Student: What is the target, and where does the binder sit on it?

Tutor: It is a DinB family protein from Bacteroidota. A 67-residue minibinder lays two helices and their connecting loop against a mostly helical surface bordered by loops.

Student: Here is the target sequence: MKPSTTTYPEYFQRYINQVKEDDLKLAFKTQMPTAEIFFQSISEEFSLRRYAEDKWTIREVLQHVIDAERVFSYRALCFARKEQSILPSFDENSYTINSHANDRLWNEMIEEFTASRKSSEYLFNSFSDDALNTIGKASDYTISVAALGFITVGHVEHHIRIIKERYIGV

And the starting binder: SDEDEILDENDMMEIESYVENAIFLIKLLIRDPGGGPAALLIRLIRELIEFIAEALERMEERKKRRQ

Modelled complex:
């Protein structure tokens, strides 16, 4: 079941709304093969496209997706383990610049996404209902472990939709 | 029965997702807007069709077990 809107900041609603499934385990299971196939459908040359001069390449978008999933998974791990400290935010633009994503091999990035997602699935599937309902502190907000799971799935849906609509135009 | 209905609904949601993705890949194949080579796109479409078939088989097996 999707988390209560009181367990996450309104900003993240845009990602949670992207998830069709009410069950988190199903959401992860359904997205994994389709996301992998989607990225595989993009050629190495096309992965370097920007839709405007000041926008990320598709490669940089995938790097951001991989980075964000690691951050969301780390937060979920910590909060499920009852971490009391406030976890930091991350500067996605700075991370993308310093990743040098455009110098990476496209197929290796897709493999990294797949491996990272498999790790996330094992992590979230291991959580009890009590762990999923646990709330922790990140930056200036509180958020539940369950919300982080749905955000992880919805964040990928959001970026795939952006690539389809703005980079490809199909 | 209730568990079977939930599992059937889950499989249907997977099928809907696979179909949506297959339609997208077919559009890429037809329009050729810088996607991968045609052979690659066709292979990916076949993979999605296989996933659809697997989900349908799970639904059929559950239906048989109830009979």
């Amino acid at each position: 079941m999707k988390p209560s809107t009181t367990t996450y900041p309104e900003y993240f609603q845009r990602y949670i709304n992207q998830v069709k499934e009410d069950d988190l385990k199903l959401a992860f299971k359904t997205q994994m093969p389709t996301a992998e196939i989607f990225f595989q459908s993009i050629s190495e040359e096309f992965s370097l496209r920007r839709y405007a001069e000041d926008k990320w390449t598709i490669r940089e978008v995938l790097q951001h997706v991989i980075d964000a999933e690691r951050v969301f998974s780390y937060r979920a791990l910590c909060f499920a383990r009852k971490e009391q400290s406030i976890l930091p935010s991350f500067d996605e633009n700075s991370y993308t610049i310093n990743s040098h994503a455009n110098d990476r091999l496209w197929n290796e990035m897709i493999e990294e996404f797949t491996a990272s997602r498999k790790s996330s699935e094992y992590l979230f599937n291991s959580f009890s209902d009590d762990a999923l309902n646990t709330i922790g502190k990140a930056s200036d907000y509180t958020i539940s472990v369950a919300a982080l799971g749905f955000i992880t799935v919805g964040h990928v849906e959001h970026h795939i939709r952006i690539i389809k609509e703005r980079y490809i135009g199909v | 029965s209730d568990e079977d209905e939930i599992l059937d609904e889950n499989d249907m949601m997977e099928i809907e997702s696979y179909v949506e993705n297959a339609i997208f890949l077919i559009k890429l194949l037809i329009r050729d807007p810088g996607g991968g080579p045609a052979a690659l796109l066709i292979r990916l479409i076949r993979e999605l069709i296989e996933f659809i078939a697997e989900a349908l088989e799970r639904m059929e097996e559950r239906k048989k077990r109830r009979q």

How are mutations judged?

Tutor: All structures and binding changes are computed, not measured in a laboratory. Each variant is compared with the reference, the best design so far.

Student: What happens with tryptophan in place of Gly34 and histidine in place of Leu44?

Tutor: Predicted affinity falls sharply. In the reference, the binder's loop residue Gly34 grazes target Ser43 and Phe46, while Leu44, on helix 2, rests against target Ile37, Gln40 and Ser41. The variant cannot be placed reliably, and neither mutation can be singled out.

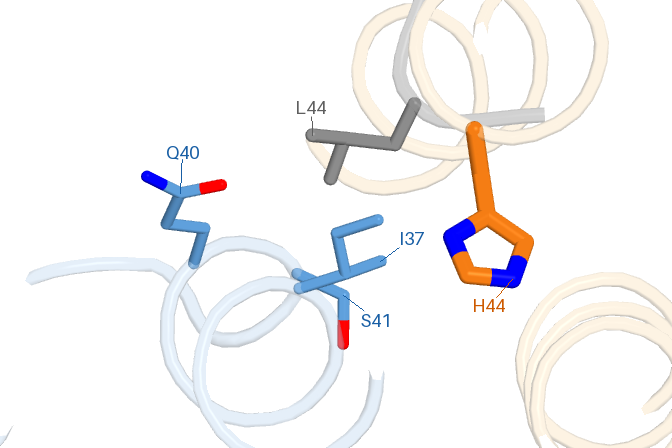
Histidine (orange) in place of Leu44 (gray), overlaid on the reference pose, with target Ile37, Gln40 and Ser41 (blue). In every panel, a dashed line is a polar contact in that particular model; the discussion ignores those that don't recur across predictions.

Student: And methionine in place of Glu14?

Tutor: Computed binding goes down. On helix 1, Glu14 touches target Leu26 and Thr30 and forms a salt bridge with target Lys29. Methionine keeps only Thr30. Those losses probably outweigh relief of a like-charge approach between binder Arg58 and that lysine.

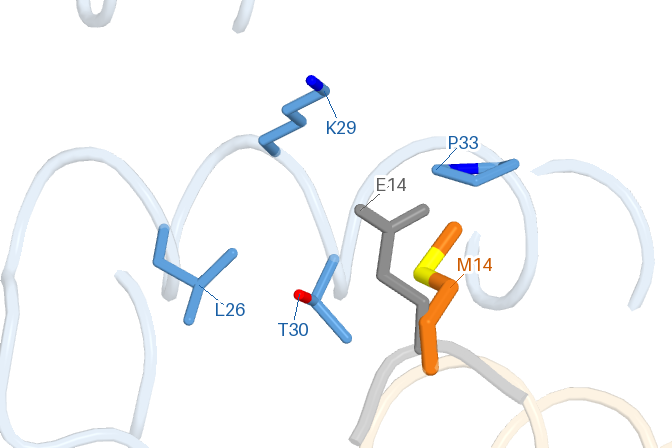
Methionine in place of Glu14, with target Leu26, Lys29, Thr30 and Pro33.

Student: What about tryptophan in place of Phe24 with serine in place of Leu44?

Tutor: This is a poorer predicted binder, with an uncertain position on the target. Phe24, on helix 1, normally nestles against target Phe38, Lys164 and Val170. A larger ring might crowd them, or serine might cover target Ile37 poorly, but the effects cannot be separated.

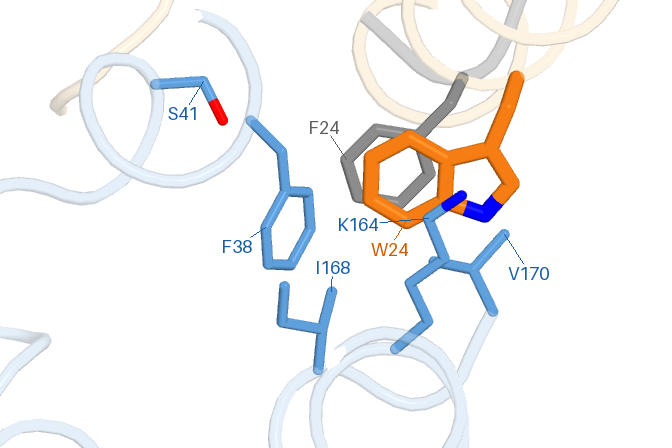
Tryptophan in place of Phe24, with target Phe38, Lys164, Ile168 and Val170.

Student: And asparagine in place of Phe24?

Tutor: Computed binding drops steeply, leaving no trustworthy pose. A small polar amide presumably cannot replace a ring against target Phe38, Val170 and the hydrocarbon stretch of Lys164.

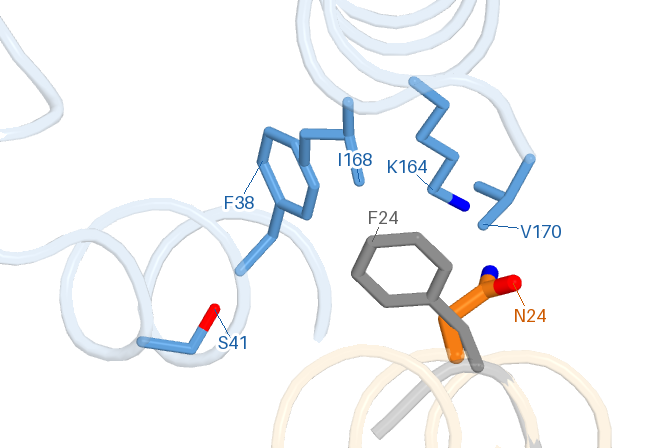
Asparagine in place of Phe24, with target Phe38, Lys164, Ile168 and Val170.

Student: How about serine in place of Leu40 and phenylalanine in place of Leu41?

Tutor: Predicted affinity falls. On helix 2, Leu40 brushes target Gln40 and Leu41 sits against target Ser41. With the variant's placement uncertain, contacts cannot show whether shrinking one or enlarging the other matters more.

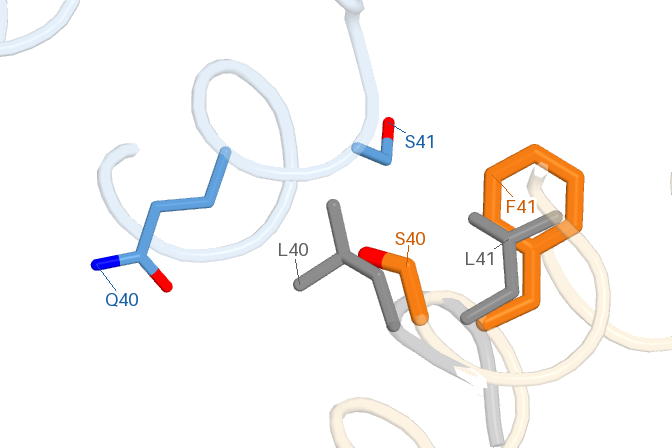
Serine in place of Leu40 and phenylalanine in place of Leu41, with target Gln40 and Ser41.

Student: What does tyrosine in place of both Asn10 and Gly35 do?

Tutor: It makes a far poorer predicted binder. Asn10, on helix 1, contacts target Leu26, and the loop's Gly35 skims target Ser41 and Ser43. Either ring could be too bulky, or the loop may need glycine's flexibility, but there is no dependable pose to check.

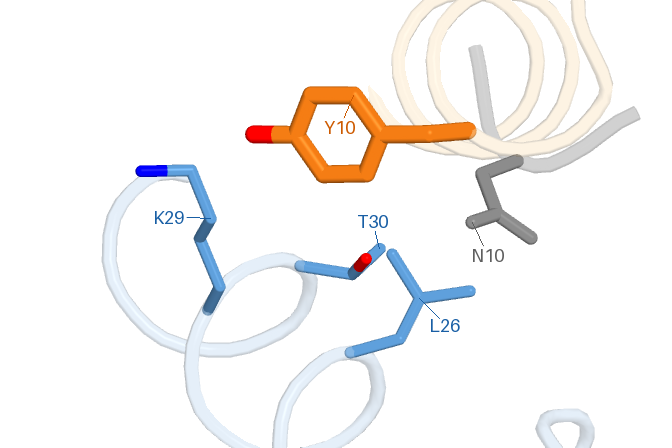
Tyrosine in place of Asn10, with target Leu26, Lys29 and Thr30.

Student: And isoleucine in place of Leu44?

Tutor: Predicted affinity falls a long way. Leucine fits against target Ile37, Gln40 and Ser41, whereas this variant finds no convincing arrangement. Both side chains are hydrophobic and equal in size, so the likely issue is shape: isoleucine branches next to the backbone, restricting its fit within a helix.

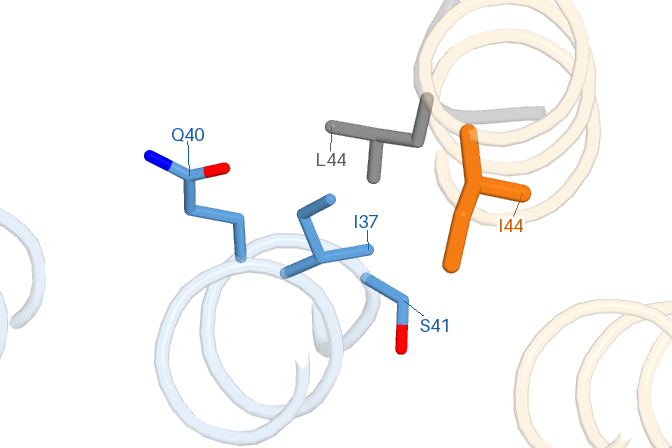
Isoleucine in place of Leu44, overlaid on the reference pose, with target Ile37, Gln40 and Ser41.

Student: What about methionine in place of Asn21?

Tutor: Computed binding goes up greatly. On helix 1, asparagine contacts target Thr34; methionine keeps that contact and reaches target Phe38. Its long, flexible, nonpolar chain probably suits that aromatic surface. Binder Pro33 also gains contact with target Ile168. This variant becomes the reference.

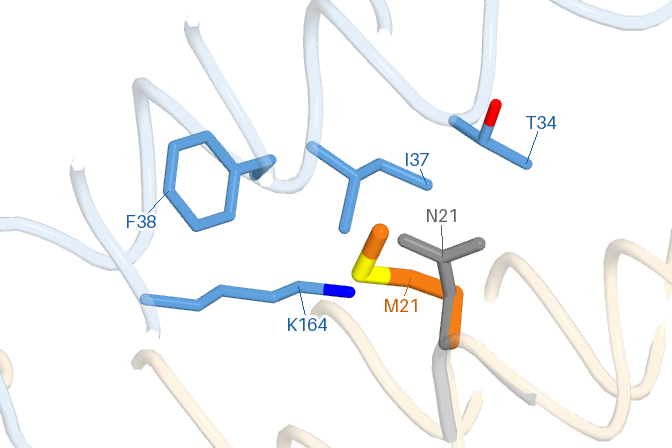
Methionine in place of Asn21, with target Thr34, Ile37, Phe38 and Lys164.

Student: And asparagine in place of Leu44?

Tutor: Predicted affinity holds about level. Asparagine still touches target Ile37, gives up target Ser41 and hydrogen bonds to target Gln40. Binder Met13 and Tyr18 lose contact with target Lys20 and Pro33, respectively. The new bond may offset the lost packing. The reference keeps leucine.

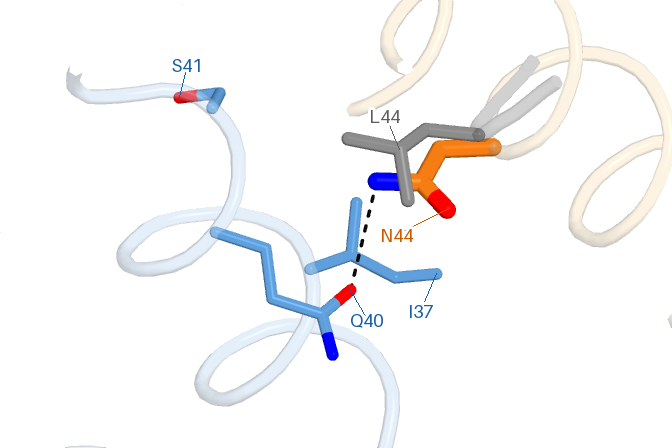
Asparagine in place of Leu44, with target Ile37, Gln40 and Ser41.

Student: What does leucine in place of Ala53 do?

Tutor: Computed binding is essentially unchanged. Neither side chain at this helix 2 position makes lasting contact with the target, so the added bulk apparently has nothing to engage. Alanine stays.

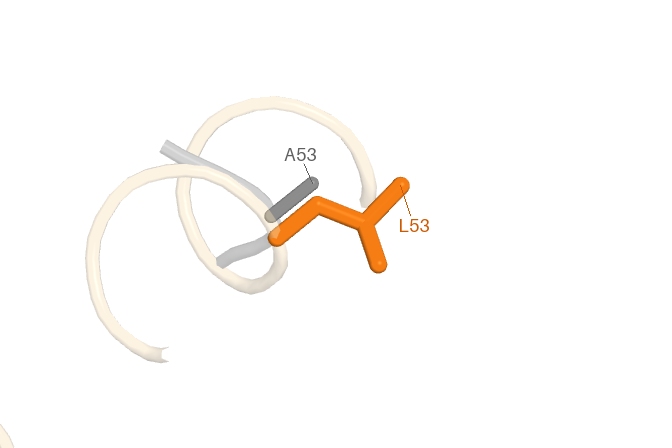
Leucine in place of Ala53, with no target residue close enough to draw.

Student: How about aspartate in place of Ser17?

Tutor: That is a poorer predicted binder. Ser17, on helix 1, lightly touches target Lys20, Glu21, Thr30 and Thr34. Aspartate forms a salt bridge with that lysine but also approaches the negative glutamate, and binder Pro33 loses target Ile168. Repulsion and lost packing plausibly outweigh the bridge.

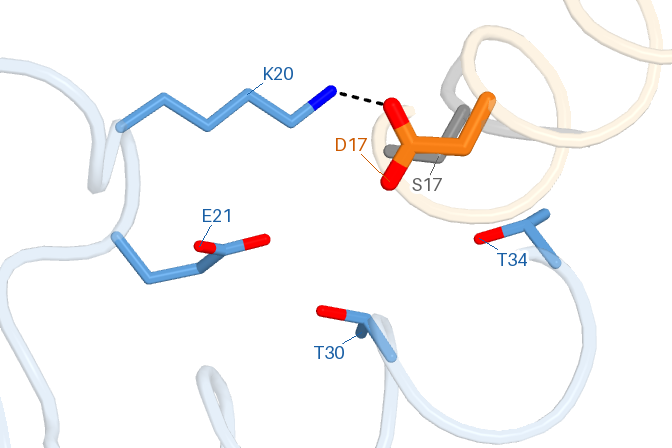
Aspartate in place of Ser17, with target Lys20, Glu21, Thr30 and Thr34.

Student: And valine in place of Tyr18?

Tutor: Computed binding goes down. From helix 1, tyrosine covers target Pro33 and Thr34, while valine scarcely reaches the threonine. Binder Gly34 and Gly36 also lose backbone hydrogen bonds to target Ser43 and Ser41, suggesting that the ring helps seat the whole binder.

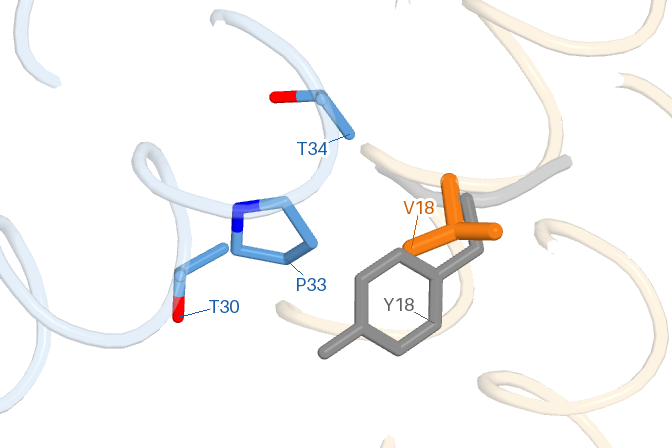
Valine in place of Tyr18, with target Thr30, Pro33 and Thr34.

Student: What about arginine in place of Lys27?

Tutor: Predicted affinity hardly moves. Lys27, on helix 1, leans on target Val170, whereas arginine keeps the charge without a persistent contact. That touch seems to contribute little, and the mutation is not kept.

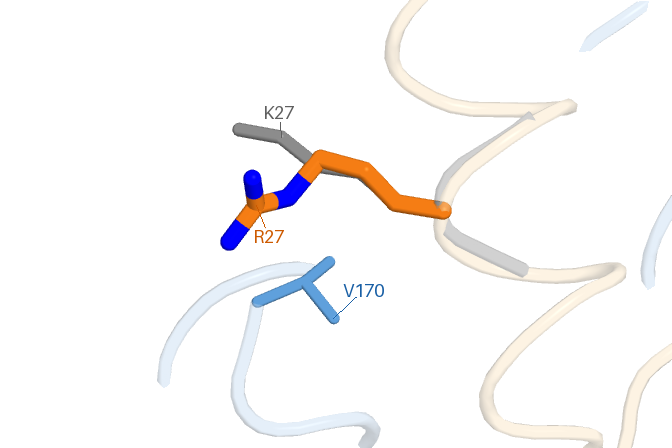
Arginine in place of Lys27, with target Val170.

Student: And asparagine in place of Leu44 with arginine in place of Glu47?

Tutor: Predicted affinity rises. Asn44 again touches target Ile37 and hydrogen bonds to target Gln40. Further along helix 2, Glu47 only grazes target Ile37, but arginine lies against it and forms a salt bridge with target Glu36. Binder Met21 and Leu25 also gain that isoleucine, although Tyr18 loses target Pro33. Since asparagine alone makes little difference, arginine probably supplies the gain, at least in this pairing. Both mutations enter the reference.

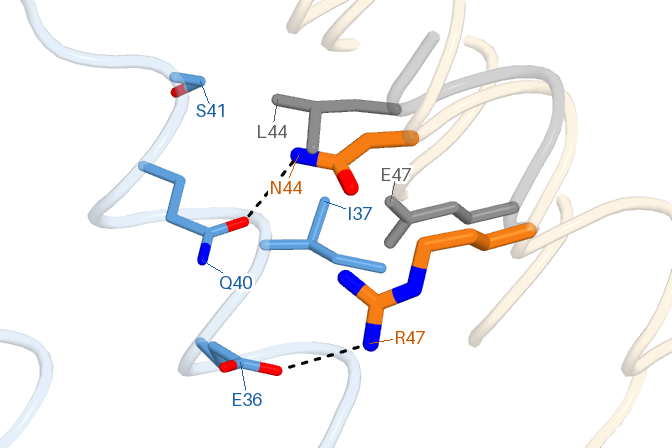
Asparagine in place of Leu44 and arginine in place of Glu47, with target Glu36, Ile37, Gln40 and Ser41.

Student: What happens with aspartate in place of Met21?

Tutor: Computed binding plunges, and no reliable pose emerges. Methionine lies against target Thr34, Ile37 and Phe38. A short, charged side chain would likely lose that packing and be costly to bury there.

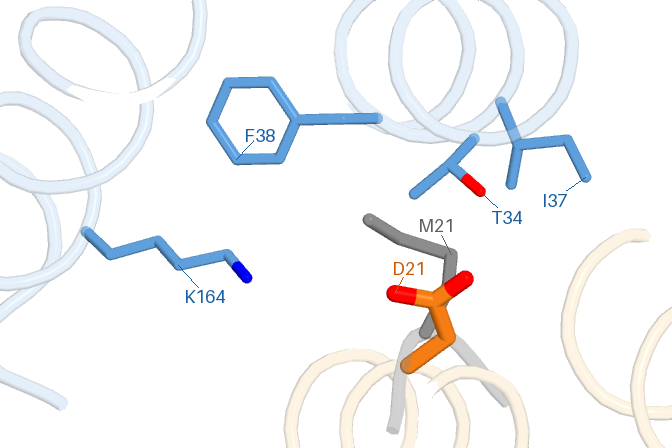
Aspartate in place of Met21, with target Thr34, Ile37, Phe38 and Lys164.

Student: And methionine in place of Glu14 with isoleucine in place of Lys27?

Tutor: The pair gives a poorer predicted binder. Glu14 now contacts only target Thr30, as does methionine. Lys27 has no stable partner, and isoleucine just brushes target Val170. Binder Tyr18, Arg31 and Leu40 gain contacts with target Pro33, Ile168 and Ser41, respectively, but the loop loses its hydrogen bonds to target Ser41 and Ser43, which may matter more. Methionine's earlier result makes it a suspect, though no salt bridge is lost here and isoleucine could contribute.

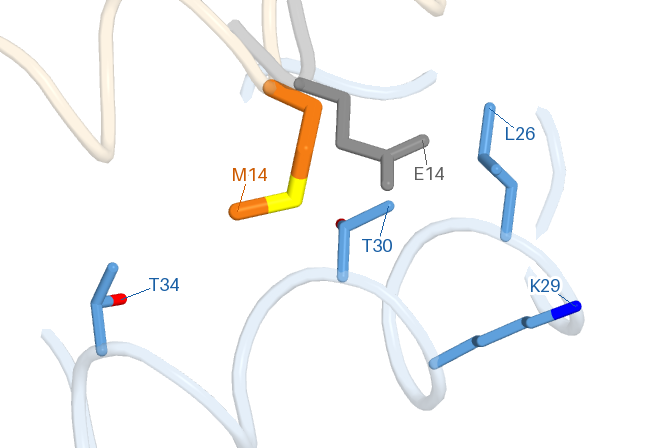
Methionine in place of Glu14, with target Leu26, Lys29, Thr30 and Thr34.

Student: Which design is best overall?

Tutor: The one with methionine in place of Asn21, asparagine in place of Leu44 and arginine in place of Glu47. It is a far better predicted binder than the start, with a confidently modelled interface.

Its sequence is: SDEDEILDENDMMEIESYVEMAIFLIKLLIRDPGGGPAALLIRNIRRLIEFIAEALERMEERKKRRQ

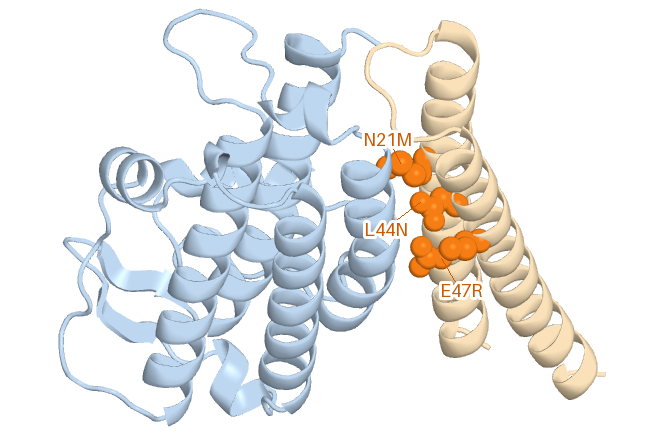
The final complex, with the target pale blue, the binder pale orange and the mutated side chains as orange spheres.

Student: So what does this target want from a binder?

Tutor: The predictions favor nonpolar coverage of target Ile37 and Phe38. Binder Met21 reaches both, Leu25 and Leu48 add to the cover on the isoleucine, and the ring of Phe24 meets target Phe38, Lys164, Ile168 and Val170.

Around that core, they favor arginine at binder position 47, pairing with target Glu36, along with tyrosine over valine at 18 and glutamate over methionine at 14. Position 44 accepts leucine or, with Met21 present, asparagine, both unbranched next to the backbone. The glycine-rich loop supplies backbone hydrogen bonds to target Ser41 and Ser43 that appear worth preserving.

They disfavor short polar or charged side chains at binder positions 21 and 24, isoleucine at 44, and aspartate at 17, where an attractive target lysine has a repelling glutamate beside it.